Student: The target is an HTH hxlR-type domain-containing protein from Sphingomonadaceae: MSPSDRAFSSGVTTPRDPLGLLEGRWILQILLRLKDNDLRFSDLRAALPAISANVLAQRMRDLEAAGLVRRLYLPPPAASQVYALAPSADSLRPALEYLAHWRARHRARAHQEPA

The starting binder is a nanobody: ELQLVESGGGLVQAGGSLTVSCAASGFTFRNHVMHWSRQAPGKERELVATILSNGRTFYADTVKGRFTISRDNAKNTLYLQMNSLKPEDTAMYYCARANQRGNVGRYWGQGTQVTVSG

Where do they meet?

Tutor: Numbering runs sequentially along each chain. The nanobody's CDR1 lies against target residues Lys35 to Asp38, CDR2 reaches Asn37 to Arg40, Asp43, Pro77 and Ala78, and CDR3 follows the stretch from Arg70 to Pro75. All structures and binding effects here are computed predictions, not measurements.

Student: What does S53T/G102I do?

Tutor: Binder Ser53 rests against target Asn37 and hydrogen-bonds to the Asp38 backbone, while binder Gly102 skims target Leu72 through Pro75. This candidate is predicted to bind more weakly, so the start remains the running best. It has no reliable placement, though branched side chains may crowd these spots.

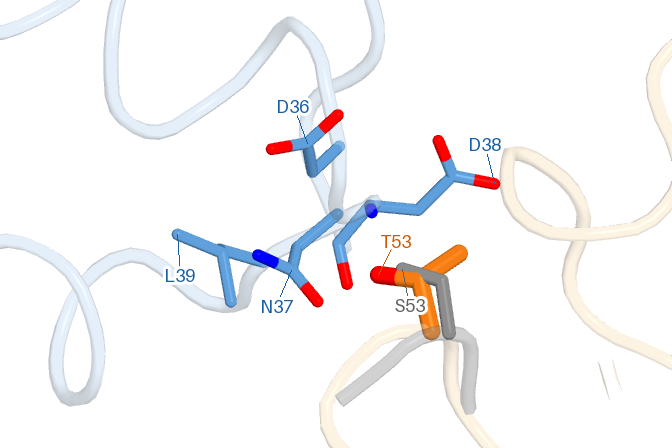
S53T overlaid on the earlier pose, with the old side chain gray, the new one orange and target Asp36 to Leu39 blue. These views use one predicted model apiece and draw its polar contacts as dashes; only those that persist from model to model count as bonds in the text.

Student: And H35W/R56W?

Tutor: Binder His35 grazes target Pro75; Arg56 forms a salt bridge with target Asp43 while lying against the like-charged Arg40. The pair is predicted to diminish binding and is dropped. The new contacts are uncertain, and either tryptophan's bulk or the missing charge could be responsible.

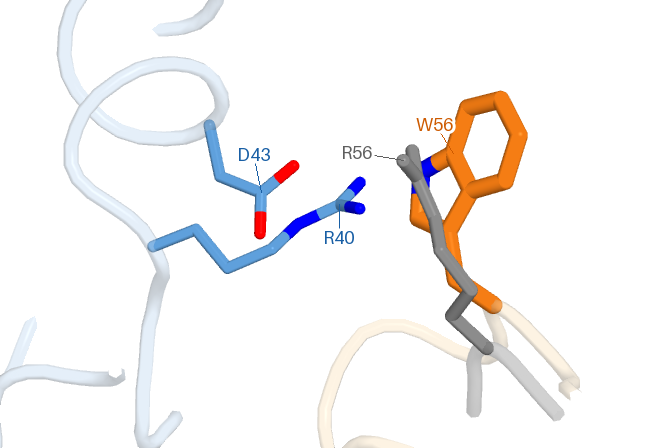
R56W beside target Arg40 and Asp43.

Student: What about R30Q/L52D?

Tutor: Both binder residues make only light contact, Arg30 with target Asp36, and Leu52 with target Asp38, Leu74 and Val82. Predicted binding is weaker, so neither change stays. No dependable pose emerges, but making the binder more negative near two target aspartates plausibly hurts.

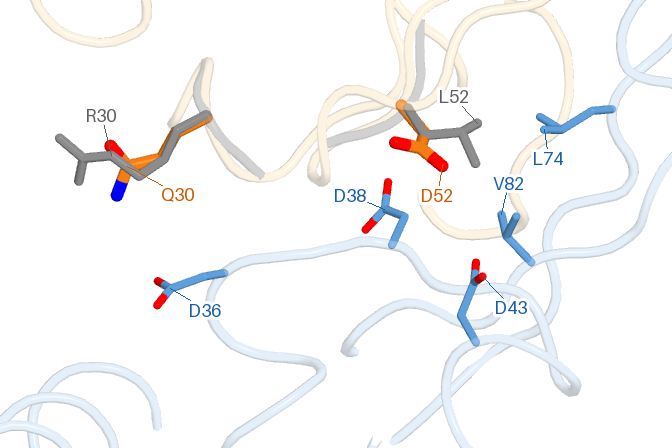
R30Q/L52D overlaid on the earlier pose, near target Asp36, Asp38, Leu74 and Val82.

Student: How does R101F/G102M fare?

Tutor: Binder Arg101 shares a backbone hydrogen bond with target Tyr73, and Gly102 brushes the same stretch. Predicted binding is about unchanged, and the start stays. The geometry is unresolved, although a backbone bond need not depend on its side chain.

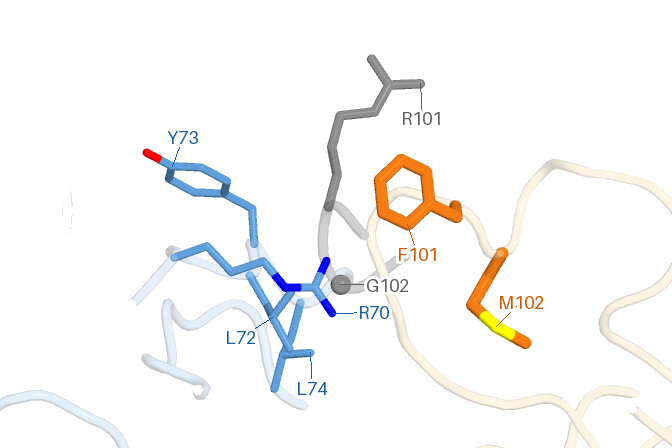
R101F/G102M overlaid on the earlier pose, by target Arg70 and Leu72 to Leu74.

Student: What happens with N31R/F58Y?

Tutor: Binder Asn31 hydrogen-bonds to the backbone of target Lys35, and Phe58 sits on target Pro77 and Ala78. These substitutions are predicted to boost binding, giving a new running best. Arg31 forms a salt bridge with target Asp36, despite lying against the positive Arg93, and Tyr58 keeps the ring's packing. Binder Ser53 and Gln100 lose their packing against target Asn37 and Arg70. The new charge pair may outweigh that, but the two substitutions arrive together.

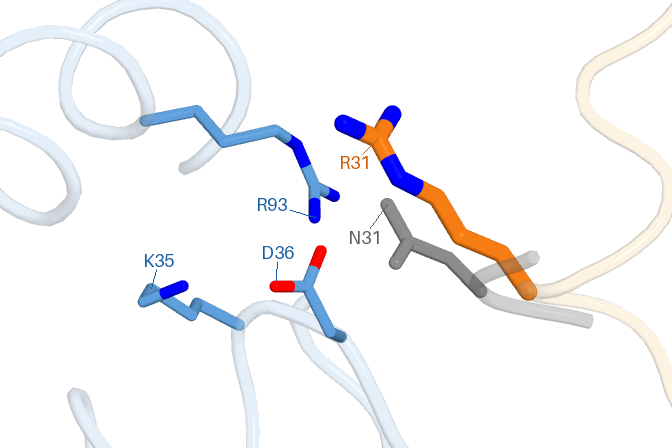
N31R with target Lys35, Asp36 and Arg93.

Student: From there, what does R56K/Y58G do?

Tutor: Binder Arg56 bridges to target Asp43 beside Arg40, and Tyr58 covers target Pro77 and Ala78. The candidate is predicted to bind far more weakly and is discarded. Its placement is uncertain. Lysine keeps the charge whereas glycine removes the whole ring, so lost packing is the likelier cause.

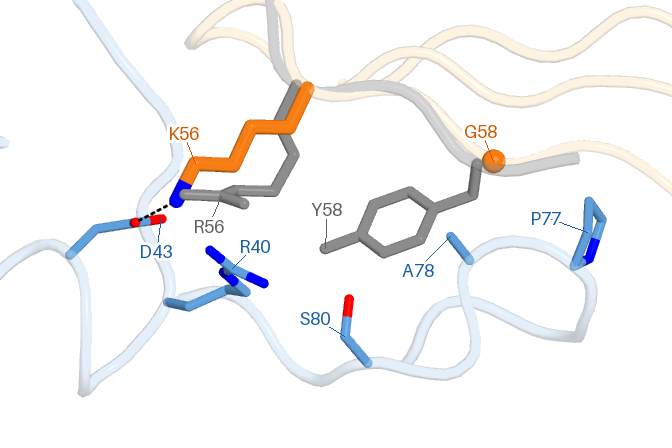
R56K/Y58G with target Arg40, Asp43, Pro77 and Ala78.

Student: And Y58F/Q100F?

Tutor: Binder Tyr58 has that same packing, while Gln100 only skirts target Arg70 to Leu72 and Pro87. This pair is predicted to diminish binding and is set aside. Phe58 keeps the packing, Phe100 meets target Arg70, and binder Thr50 reaches target Ala78. However, binder Arg56 loses its salt bridge to target Asp43, which may cost more than the added packing returns.

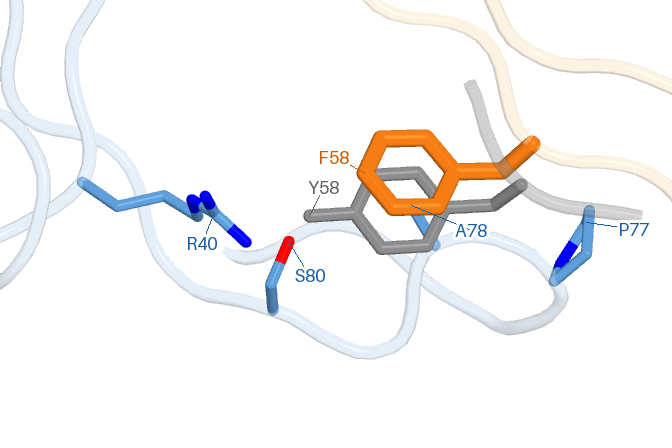
Y58F near target Arg40, Pro77, Ala78 and Ser80.

Student: What comes of R30G/S53D?

Tutor: Binder Arg30 now forms a salt bridge with target Asp36, and Ser53 bonds to the backbone of target Asp38. Predicted binding falls sharply, so both original residues stay. No trustworthy pose results, but removing a positive charge and adding a negative one probably suits this acidic patch poorly.

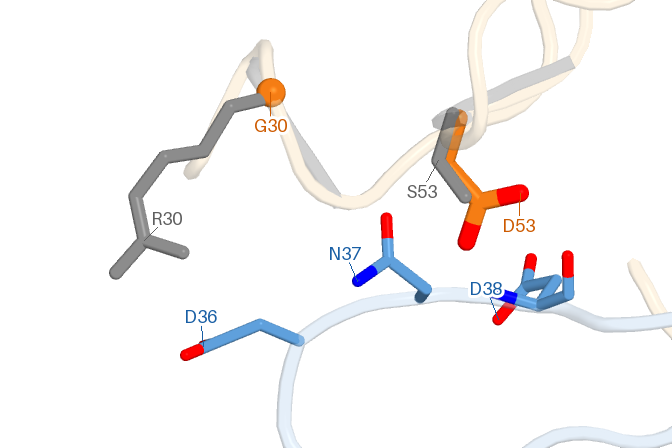
R30G/S53D overlaid on the earlier pose, by target Asp36, Asn37 and Asp38.

Student: How about N54L/N103L?

Tutor: Binder Asn54 leans on target Leu39, and Asn103 on target Pro75. This candidate is predicted to bind far more tightly and becomes the running best. Leu54 spreads across target Asn37, Leu39 and Asp43, while Leu103 makes no lasting contact. Binder Arg31 leaves target Arg93, gaining packing with Asn37 and both a backbone hydrogen bond and a salt bridge with Asp38. Binder Arg56 loses its bridge to target Asp43. Leucine's nonpolar fit at 54 and the resettled Arg31 probably explain the gain, though neither substitution is isolated.

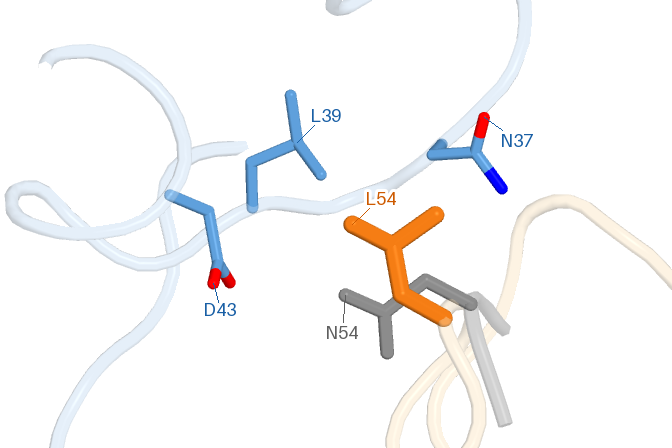
N54L against target Asn37, Leu39 and Asp43.

Student: What does R56T/V104R change?

Tutor: Binder Arg56 is now near target Arg40 without its acidic partner, and Val104 has no stable contact. The substitutions are predicted to boost binding, and both join the running best. Thr56 just brushes Arg40, which gains a hydrogen bond from binder Tyr58. Arg104 finds no consistent partner, and binder Gly102 loses a backbone bond to target Tyr73. Relief of charge repulsion is a plausible reason.

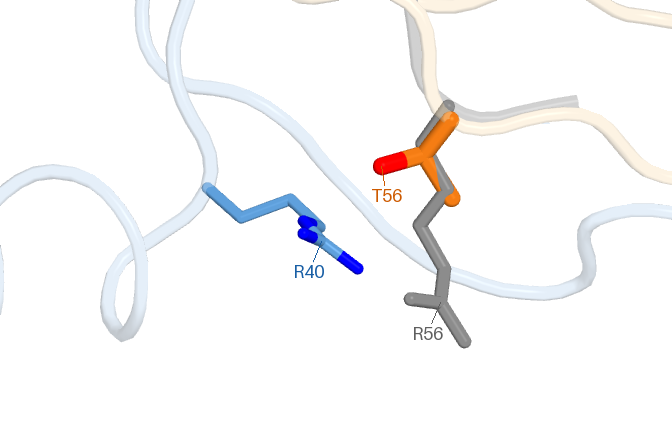
R56T beside target Arg40.

Student: And L52T/G102T?

Tutor: Binder Leu52 now lies against target Arg40, while Gly102 holds no regular contact. The prediction is weaker binding, so the running best stands. Neither new threonine engages the target steadily, although binder Thr56 gains packing and a hydrogen bond with Arg40. That may not replace leucine's larger nonpolar surface.

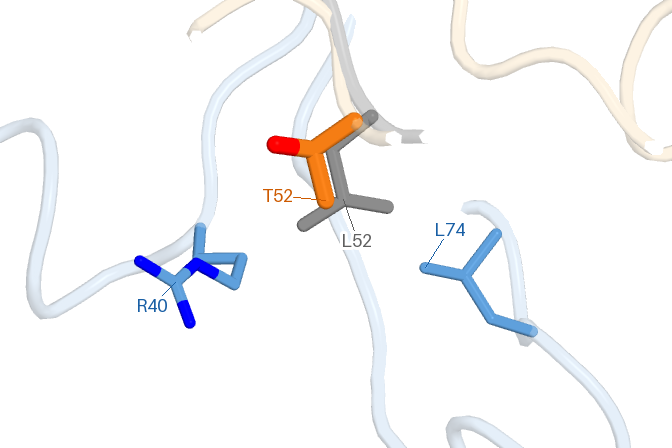
L52T with target Arg40 and Leu74.

Student: How does R30H/R31Y do?

Tutor: Binder Arg30 pairs with target Asp36. Binder Arg31, near target Arg93, bridges to Asp38 and Asp90, rests on Asp36 and Asn37, and bonds to the Asp38 and Leu85 backbones. Replacing both is predicted to diminish binding greatly, and the arginines stay. His30 makes only glancing contact. Tyr31 keeps the Asp38 backbone bond, lies against target Lys35 and Asp36, and hydrogen-bonds to Arg93, while binder His32 bonds to target Asp38. These apparently cannot replace the salt bridges.

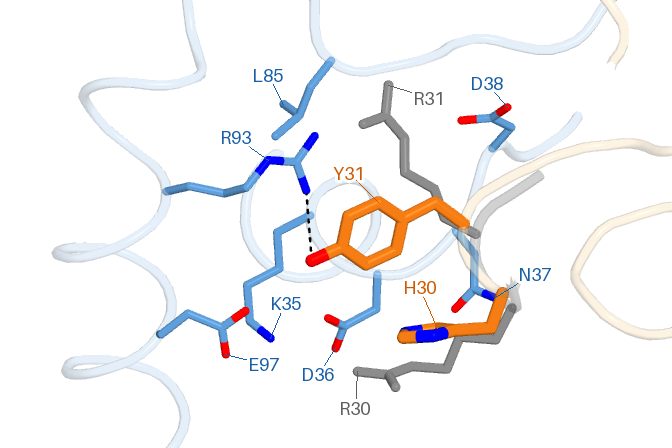
R30H/R31Y with target Lys35 to Asp38, Leu85 and Arg93.

Student: What about R30N/L52A?

Tutor: Binder Arg30 has its bridge to target Asp36, and Leu52 its packing against target Arg40. The candidate is predicted to bind much more weakly and is dropped. It cannot be placed reliably, but the shorter, neutral side chains could forfeit both interactions.

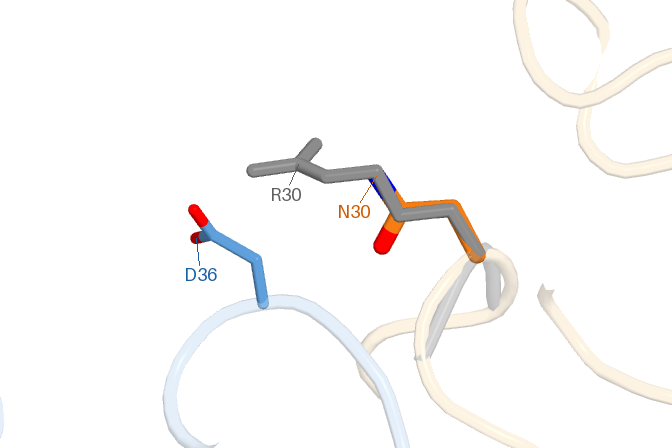
R30N overlaid on the earlier pose, beside target Asp36.

Student: And R30Y/L103Y?

Tutor: Binder Arg30 again starts paired with target Asp36, and Leu103 grazes target Pro75. Binding is predicted to diminish, so neither is kept. Tyr30 rests on Asp36 without a charge pair, the probable cost, and Tyr103 has no lasting contact.

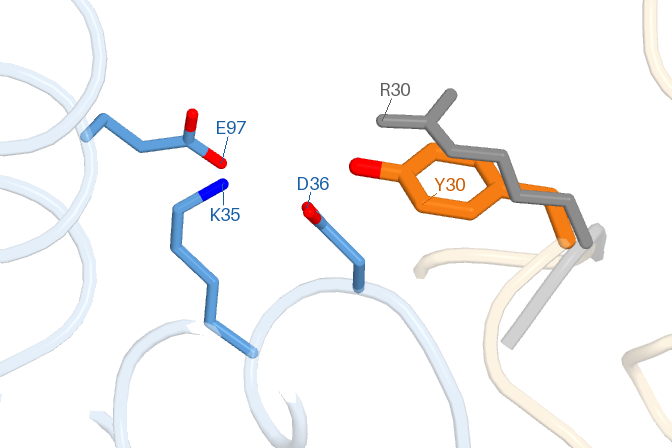
R30Y near target Lys35, Asp36 and Glu97.

Student: What happens with T56Y/L103I?

Tutor: Binder Thr56 and Leu103 lightly touch target Arg40 and Pro75, respectively. This candidate is predicted to bind more weakly, leaving the running best in place. Tyr56 lies against Arg40, and Ile103 finds no stable partner. The contacts do not clearly explain the loss.

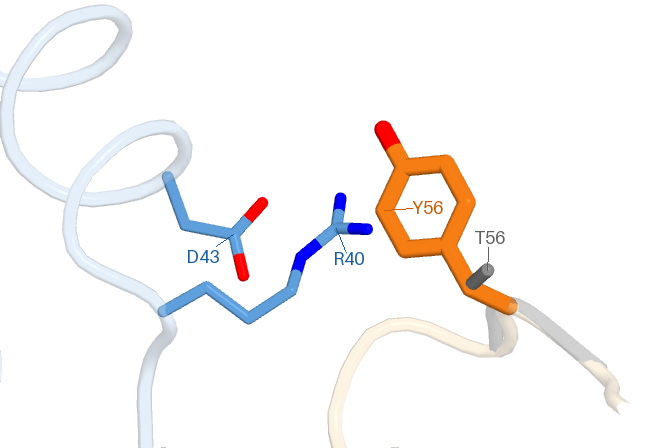
T56Y beside target Arg40 and Asp43.

Student: How does Y58M/L103D fare?

Tutor: Binder Tyr58 hydrogen-bonds to target Arg40 and covers Pro77 and Ala78; Leu103 skims target Pro75. The pair is predicted to diminish binding and is set aside. Met58 retains the packing but not the hydrogen bond, and Asp103 makes no steady contact. Losing the flat ring may matter, as may the added charge.

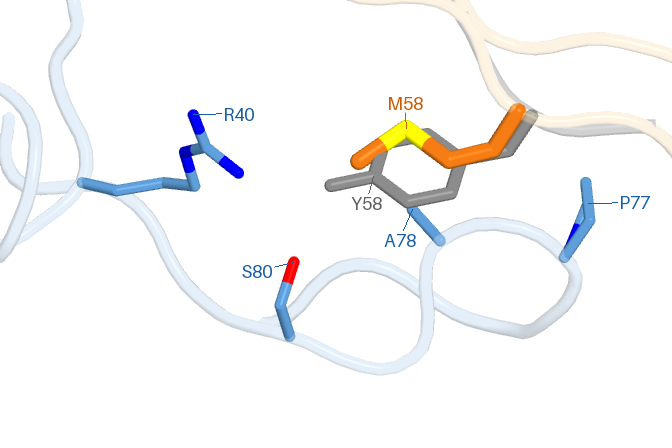
Y58M with target Arg40, Pro77, Ala78 and Ser80.

Student: What does T56R/A98V do?

Tutor: Binder Thr56 brushes target Arg40, and Ala98 sits on target Leu72. Predicted binding weakens, so neither carries forward. Val98 meets target Leu74 instead, Arg56 again faces the like-charged Arg40, and binder Tyr58 loses its hydrogen bond there. Renewed repulsion is a likely contributor.

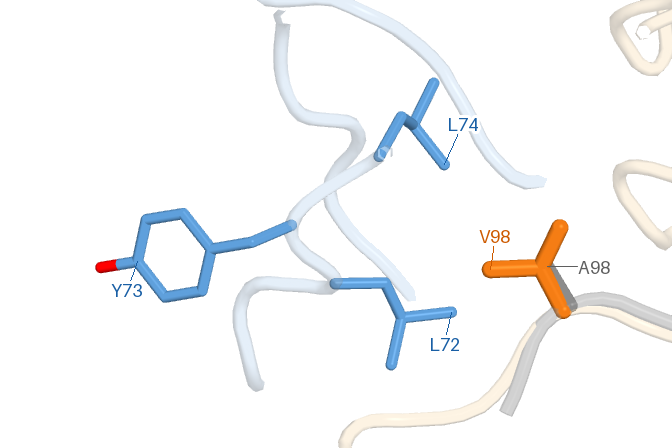
A98V by target Leu72, Tyr73 and Leu74.

Student: And Y58F/N99D?

Tutor: Binder Tyr58 spans target Arg40, Pro77 and Ala78, while Asn99 hardly reaches target Leu72. Binding is predicted to stay about level, and the running best is retained. Phe58 keeps the packing without the Arg40 hydrogen bond, and Asp99 remains peripheral. This suggests the ring matters more than its hydroxyl.

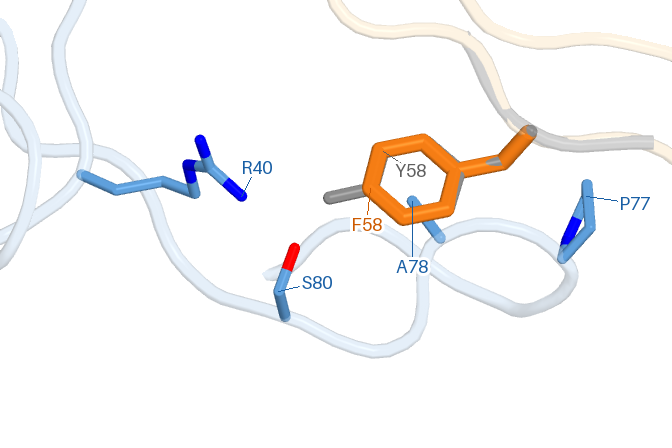
Y58F beside target Arg40, Pro77, Ala78 and Ser80.

Student: What about L54F/G102S?

Tutor: Binder Leu54 nestles against target Asn37, Leu39 and Asp43; Gly102 has no regular partner. The candidate is predicted to bind far more weakly and is discarded. Its pose is uncertain. Phenylalanine may be too bulky, or CDR3 may need glycine's flexibility.

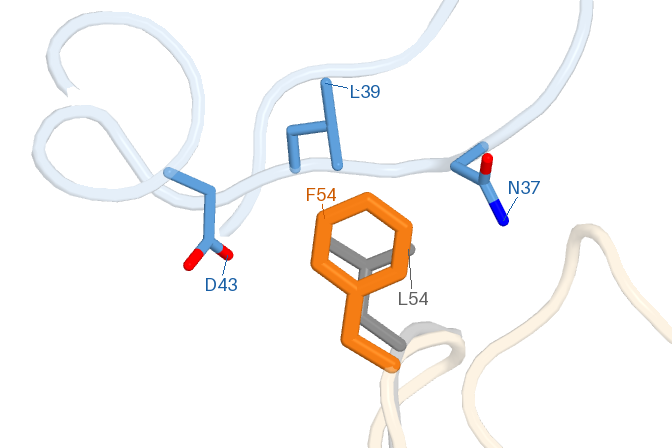
L54F with target Asn37, Leu39 and Asp43.

Student: Which design is best overall?

Tutor: The one carrying N31R/N54L/R56T/F58Y/N103L/V104R, which has a confidently modelled interface and is predicted to bind far more tightly than the start: ELQLVESGGGLVQAGGSLTVSCAASGFTFRRHVMHWSRQAPGKERELVATILSLGTTYYADTVKGRFTISRDNAKNTLYLQMNSLKPEDTAMYYCARANQRGLRGRYWGQGTQVTVSG

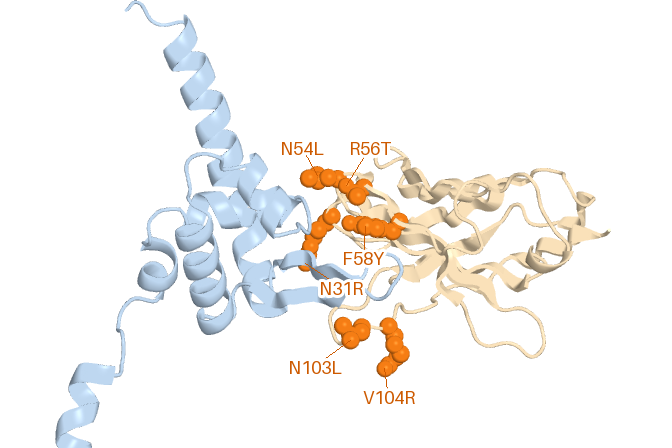
The final complex, with the target pale blue, the binder pale orange and the substituted side chains as orange spheres.

Student: What does this target want from a binder?

Tutor: The substitutions come in pairs, so single-position lessons are inferences. The predictions favor arginines at binder positions 30 and 31, facing target Asp36, Asp38 and Asp90. In CDR2 they favor leucine at 52 against target Arg40, a small serine at 53, leucine at 54 over target Leu39, a small neutral residue at 56, and an aromatic ring at 58 on target Pro77 and Ala78. Binder Val33, Leu47, Thr50 and Ala98 add packing, while most of CDR3 makes little steady contact. The predictions disfavor acidic residues near the target's aspartates, an unpaired positive charge beside its Arg40, and shrinking binder positions 52 or 58; extra bulk at 54 may also cost binding.